Reshaping a minibinder for a bacterial lipocalin

The target is an apolipoprotein D and lipocalin family protein from Cyclobacteriaceae: MKKILFVVLLALPILTACKEDEKPDEEAFIFGQWNLQCEGNCIQIYKFEGGKLYEDNMRSFREAPIIVYKTTPMDSRYWALGQELEDSFPKDYLMPRGLQFIACSNCVEEGGYYLAFEREAEIIWWQVGRIPELWPEEIRPFMEKMIETMRQFPPQQ

The starting design is an 86-residue minibinder: MSEEEKELLELLDELEELADEGDAKLKAGDTGPTNENLFLVLAILRGFNAVSEALPDAEKAGASEETVKRAEEVKQIAKDVLEQYR

The predicted pose of the binder on its target:
Amino acid sequence: MKKILFVVLLALPILTACKEDEKPDEEAFIFGQWNLQCEGNCIQIYKFEGGKLYEDNMRSFREAPIIVYKTTPMDSRYWALGQELEDSFPKDYLMPRGLQFIACSNCVEEGGYYLAFEREAEIIWWQVGRIPELWPEEIRPFMEKMIETMRQFPPQQ
Amino acid sequence: MSEEEKELLELLDELEELADEGDAKLKAGDTGPTNENLFLVLAILRGFNAVSEALPDAEKAGASEETVKRAEEVKQIAKDVLEQYR
Repeated sequence: MKKILFVVLLALPILTACKEDEKPDEEAFIFGQWNLQCEGNCIQIYKFEGGKLYEDNMRSFREAPIIVYKTTPMDSRYWALGQELEDSFPKDYLMPRGLQFIACSNCVEEGGYYLAFEREAEIIWWQVGRIPELWPEEIRPFMEKMIETMRQFPPQQ
Repeated sequence: MSEEEKELLELLDELEELADEGDAKLKAGDTGPTNENLFLVLAILRGFNAVSEALPDAEKAGASEETVKRAEEVKQIAKDVLEQYR
């Protein structure tokens, strides 16, 4: 009885600390792209959540109306890139609502770049067109960084 | 009927329902970036993409002219709704 109480007491502070350090409704930063004209995997979307980076687990929107992610994070060498990209997000330009489709001459039909912040029951998202000359200057450095960041990721399987 | 055409018809039913809901919200002036509207518009966009991916497969598998025409009509309705959010 005393040994069991001792183990339980040592475990309680650890569990409480972990619970207090993890917010139940964590915000995820979502970024990537999709293309309606492709061979193989047409969806390349990533989730940065809890300091870890996750790939999508989809090949097509025919599979689900929401993006599904792998439960195993990407190699930890990539996680800092996710943080750096989120830190560069142009919040002052994009967070004021009004423009879900940005520089989109035909991105409904052709796909484009996808950006979002998600919580359990909340979302704000943007779709950005694929013609860099049309991007607002306020987002251009971020878009260029995102594309270069994604080029450093391993091929999706 | 092919399995490809059956899949397309199911996707069309879903997209048409979503697009009709989006159109009703537009006509009611309920277009603000509320959480509900942001989820709805995203669902319409993804459904449009799903139908766009499924349509060529169904055509190759011999989908009826009626099904192909419906797919093009439903896609146009969804596109018209989405264009109001540009």

The binder's second helix lies across a site rich in aromatic and aliphatic side chains, including the target's Trp34, Phe61, Phe101, Tyr114 and Trp125. One end of the helix meets the target strand containing Ile123, and the other reaches target Arg62. The binder's third helix sits beside target Val108 and Glu109.

All structures and changes in binding here come from computation, not experiment. Each round makes substitutions in the parent sequence, the best binder design so far.

Problem: What does Phe48→Val + Ala50→Arg do in the second helix?

Solution: The pair is predicted to be strongly deleterious, and the variant cannot be placed reliably. Phe48 originally rests against target Val108 and Glu109, and Ala50 against target Phe61 and Arg62. Valine may cover too little surface, or the new arginine may repel Arg62.

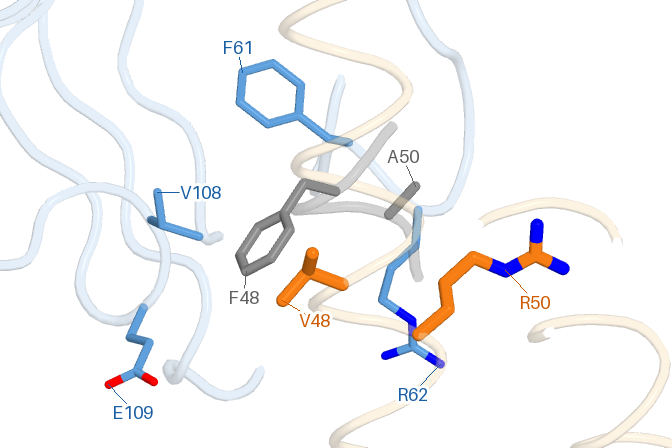
Phe48→Val + Ala50→Arg near target Phe61, Arg62, Val108 and Glu109, with old side chains gray, new ones orange and target residues blue. Throughout, dashed lines are the polar contacts of just the one model drawn; the text counts only contacts that most of the models share.

Problem: How does Leu38→Phe + Leu42→Phe + Phe48→Trp fare?

Solution: It scores far below the parent sequence, with no dependable binding geometry. Both leucines normally touch target Trp125, and Leu42 also meets target Tyr114. Enlarging three interface residues together may crowd the site.

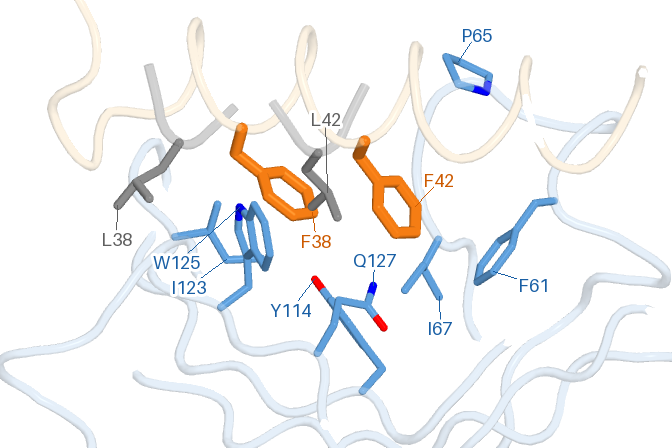
Leu38→Phe and Leu42→Phe with target Tyr114, Ile123 and Trp125.

Problem: What follows from Asn35→Gly + Glu53→Arg + Ala54→Ile?

Solution: The set is predicted to be strongly deleterious, leaving the binder's position uncertain. Glycine cannot make Asn35's side-chain hydrogen bonds to the backbone of target Ala121 and Ile123. Glu53 and Ala54 lie by target Arg62, where positive charge or added bulk could also be costly.

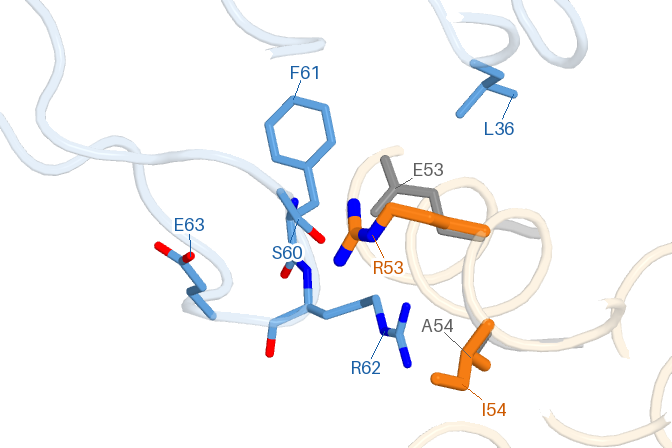
Glu53→Arg and Ala54→Ile, overlaid on the earlier design's pose, near target Ser60, Phe61 and Arg62.

Problem: What about Leu42→Ile + Arg46→Thr, midway along the helix?

Solution: This variant scores far below the parent sequence. Ile42 keeps leucine's partners, and Thr46 still hydrogen-bonds to the backbone of target Pro65, but arginine's contact with target Ile67 and hydrogen bond to target Tyr114 disappear. Binder Glu7 also loses its salt bridge to target Arg62. Shorter reach may matter, as may adding two beta-branched residues, which helices tend to disfavor.

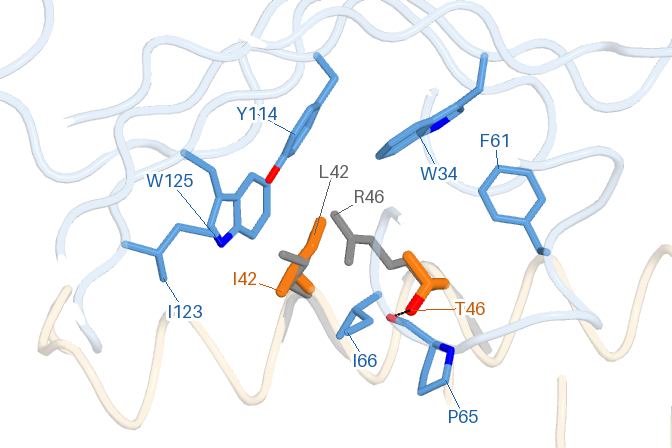
Leu42→Ile + Arg46→Thr with target Phe61, Pro65, Tyr114 and Trp125.

Problem: What is the effect of Leu38→Trp + Glu53→Trp + Asp57→Gln?

Solution: It is predicted to be strongly deleterious, and no trustworthy complex emerges. The set removes both of this helix's acids beside target Arg62, including Asp57's salt bridge, and adds a large ring where Leu38 meets target Ile123. Charge, bulk or both could be responsible.

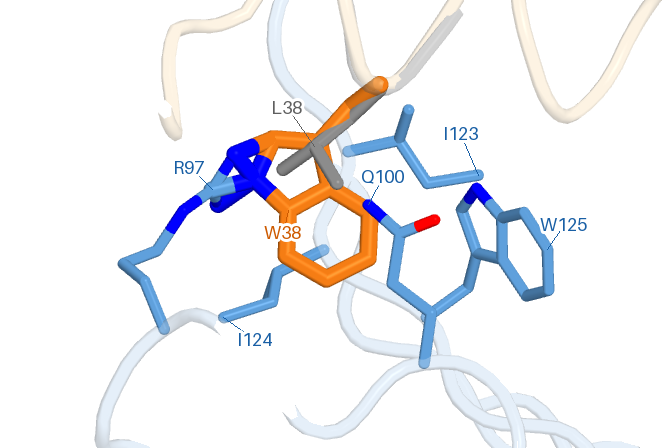
Leu38→Trp near target Gln100, Ile123 and Trp125.

Problem: What does Leu45→Phe do alone?

Solution: It scores below the parent sequence. The ring keeps leucine's contacts with target Trp34, Phe101 and Val108 and adds target Gln127. Farther along, binder Ala50 loses touch with target Arg62, and binder Glu53 loses its hydrogen bond to target Ser60, perhaps because the helix shifts.

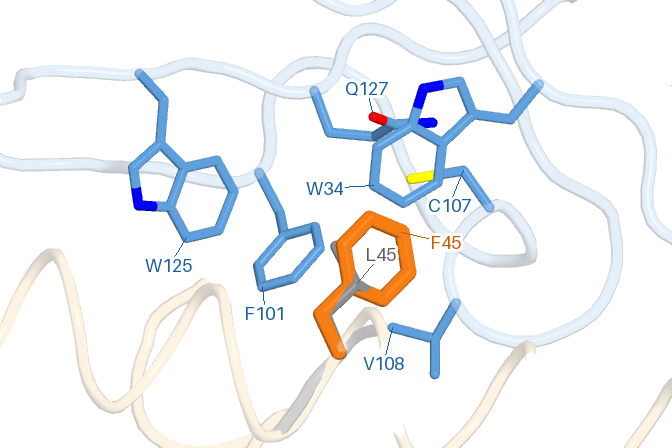
Leu45→Phe among target Trp34, Phe101, Val108 and Gln127.

Problem: And Asn49→Phe, one turn farther on?

Solution: This substitution is predicted to be beneficial and joins the parent sequence. Asparagine touches target Leu36 and Phe61 without hydrogen-bonding to them. Phenylalanine keeps both and extends to target Trp34 and Gly111, plausibly filling a hydrophobic hollow that suits a polar amide poorly.

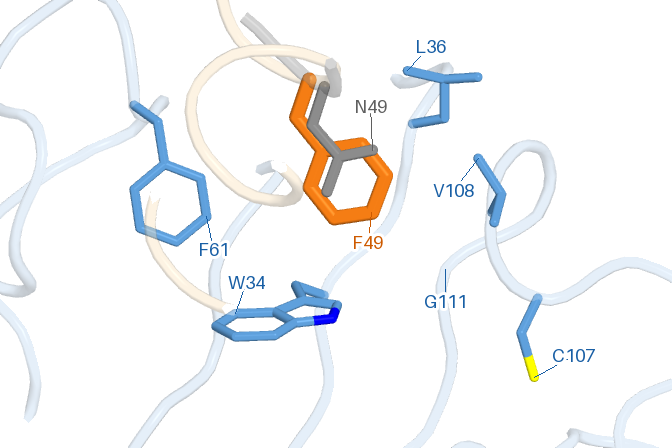
Asn49→Phe with target Trp34, Leu36, Phe61 and Gly111.

Problem: How does Leu38→Val compare?

Solution: It is predicted to be neutral and is not kept. Valine retains contact with target Ile123 and the backbone hydrogen bond to target Trp125, but no longer nestles against Ile124 or Trp125. Leucine's extra surface seems to contribute little.

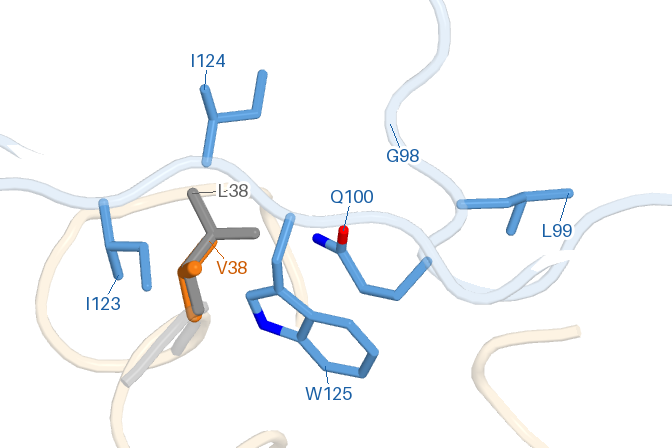
Leu38→Val beside target Ile123, Ile124 and Trp125.

Problem: What happens with Phe48→Trp + Lys79→Met?

Solution: The pair scores far below the parent sequence, and its placement is unreliable. Both original residues touch target Val108, and Lys79, on the third helix, forms a salt bridge with target Glu109. Methionine cannot supply that charge, and tryptophan may be too large.

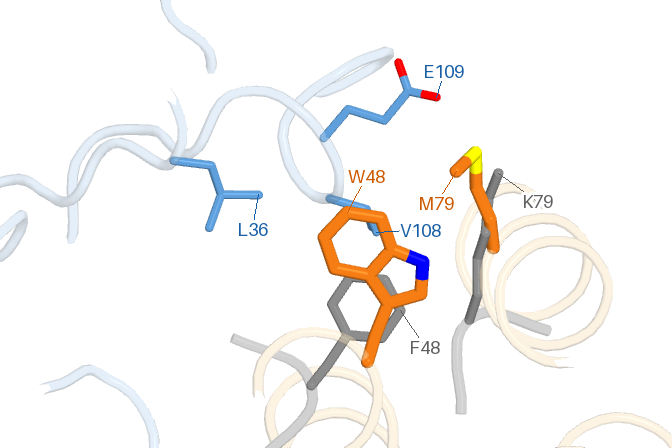
Phe48→Trp + Lys79→Met near target Val108 and Glu109.

Problem: Where does Ala50→Gly + Arg86→Phe lead?

Solution: It is predicted to be strongly deleterious, with no convincing arrangement of the two chains. Glycine removes the methyl group facing target Phe61 and may loosen the helix. At the binder's tail, phenylalanine cannot reproduce arginine's hydrogen bonds to the backbone of target Cys104 and Ser105. The two effects cannot be separated.

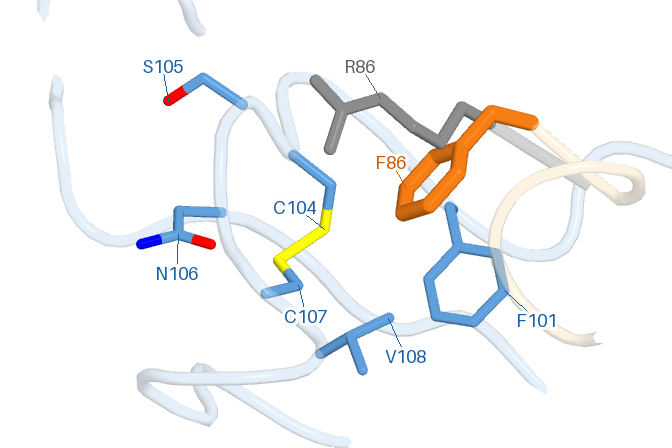
Arg86→Phe near target Phe101, Cys104 and Ser105.

Problem: What does Ala54→Thr change?

Solution: It scores level with the parent sequence, which stays as it is. Alanine sits against target Arg62, whereas threonine only grazes it. Binder Glu53 also loses contacts with target Ser60 and Arg62, apparently at little cost.

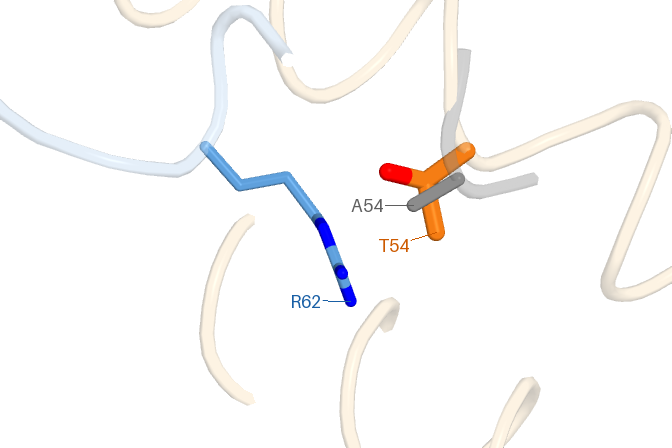
Ala54→Thr beside target Arg62.

Problem: How does Leu45→Phe behave with Phe49 present?

Solution: Here it is predicted to be neutral, and leucine stays. The ring keeps target Phe101 and exchanges target Trp125 for Trp34, Val108 and Gln127. These are the same partners it had earlier, so they do not explain the milder result. In neither background do extra contacts bring a predicted gain.

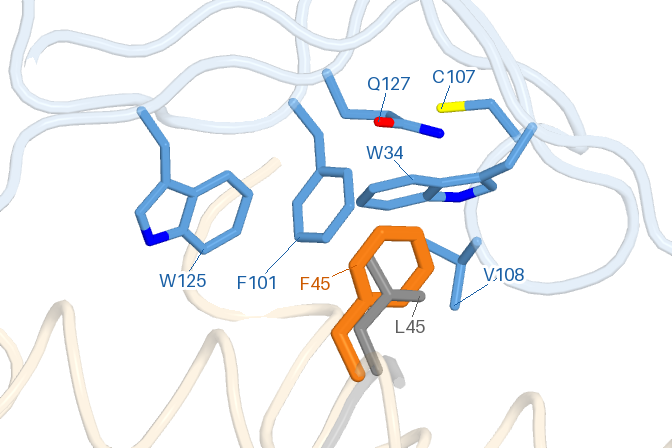
Leu45→Phe with target Trp34, Phe101, Val108, Trp125 and Gln127.

Problem: What comes of Asn35→Arg + Lys79→Thr?

Solution: The variant scores below the parent sequence. Arg35 touches target Ala121 but lacks asparagine's hydrogen bonds to the target backbone. Thr79 hardly reaches target Glu109, so the salt bridge goes, and binder Glu83 now lies near that like charge. Either polar loss could account for the decline.

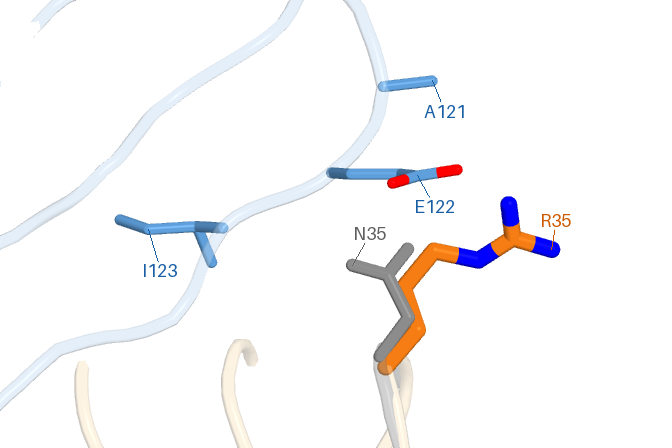
Asn35→Arg near target Ala121, Glu122 and Ile123.

Problem: What difference does Leu38→Tyr make?

Solution: It is predicted to be neutral and is not adopted. Tyrosine keeps leucine's contacts along the target strand and adds target Gln100, while binder Glu53 and Arg86 lose hydrogen bonds elsewhere. Together with the valine result, this suggests that size alone matters little at position 38.

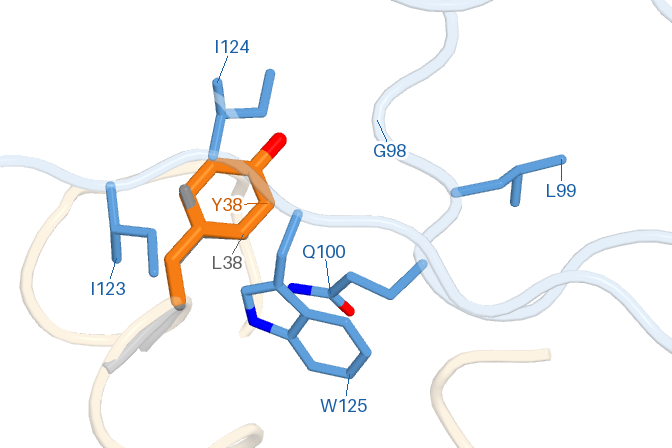
Leu38→Tyr with target Gln100, Ile123, Ile124 and Trp125.

Problem: What is the result of Arg46→Met + Arg86→Met?

Solution: The pair is predicted to be beneficial, and both enter the parent sequence. Met46 gives up target Phe61 and the hydrogen bond to target Tyr114, instead lying against target Trp34, Pro65, Ile66 and Ile67. Met86 trades hydrogen bonds to the target backbone for contact with target Phe101 and Val108. Flexible, uncharged chains probably suit these greasy patches, though neither substitution is tested alone.

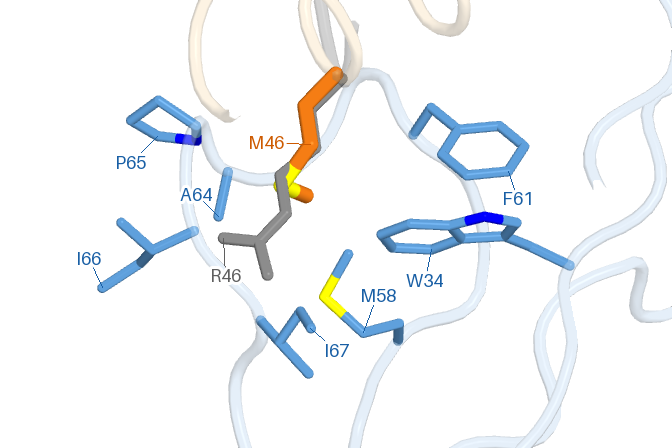
Arg46→Met among target Trp34, Pro65, Ile66 and Ile67.

Problem: How does Leu38→Asn + Val41→Arg + Asp57→Leu turn out?

Solution: It scores above the parent sequence, and all three are kept. Asn38 replaces some nonpolar contact with hydrogen bonds to target Gln100 and the backbone of target Ile123. Arg41 leaves valine's partner, target Trp125, and also hydrogen-bonds to Gln100. Leu57 rests against target Arg62 in place of aspartate's salt bridge, while binder Glu7 and Glu53 pair with that charge. Better polar matching may help, but the credit belongs to the set.

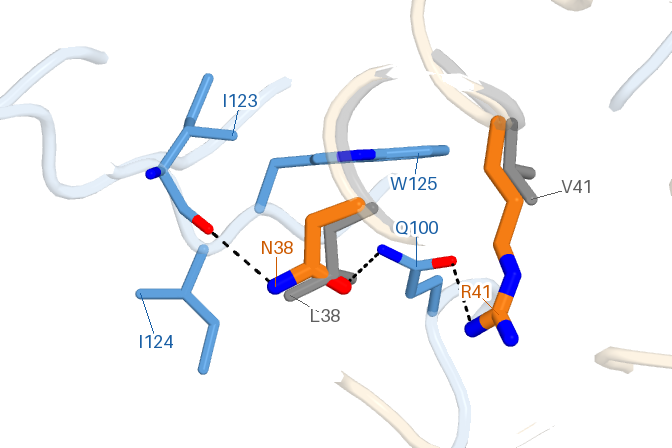
Leu38→Asn and Val41→Arg with target Gln100, Ile123 and Trp125.

That last variant is the best overall. It carries Leu38→Asn + Val41→Arg + Arg46→Met + Asn49→Phe + Asp57→Leu + Arg86→Met, has a confidently modelled interface, and scores far above the start.

Its sequence is: MSEEEKELLELLDELEELADEGDAKLKAGDTGPTNENNFLRLAILMGFFAVSEALPLAEKAGASEETVKRAEEVKQIAKDVLEQYM

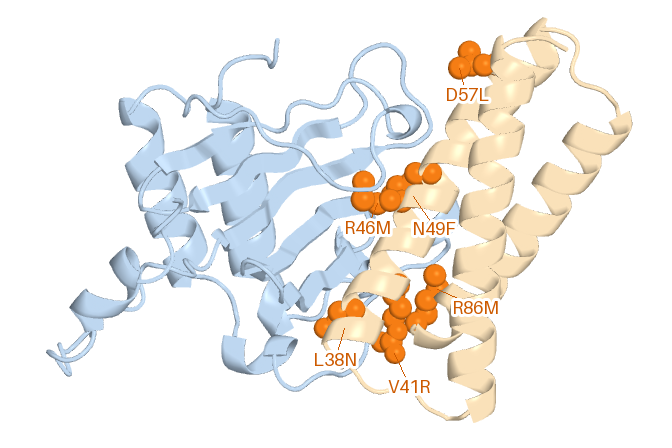
The final complex, with the target pale blue, the binder pale orange and side chains that differ from the start as orange spheres.

The predictions favor a hydrophobic center on the binder. The clearest evidence is for phenylalanine at position 49, against target Trp34, Leu36 and Phe61. Around it sit leucines at 42 and 45 by target Trp125, Phe48 by target Val108, and Ala50 by target Phe61. Methionines at 46 and 86, favored as a pair, cover the target's Pro65 loop and Phe101.

At the edges, the predictions favor matched polar groups: binder Asn35 and Asn38 for the target strand's backbone, Asn38 and Arg41 for target Gln100, Lys79 for target Glu109, and Glu7 and Glu53 for target Arg62, where a neighboring leucine at 57 is accommodated.

They argue against extra bulk at 45, and against combinations that replace Asn35, Leu42, Phe48, Ala50, Glu53 or Lys79. Those six were only changed alongside other residues, so their individual importance remains an inference.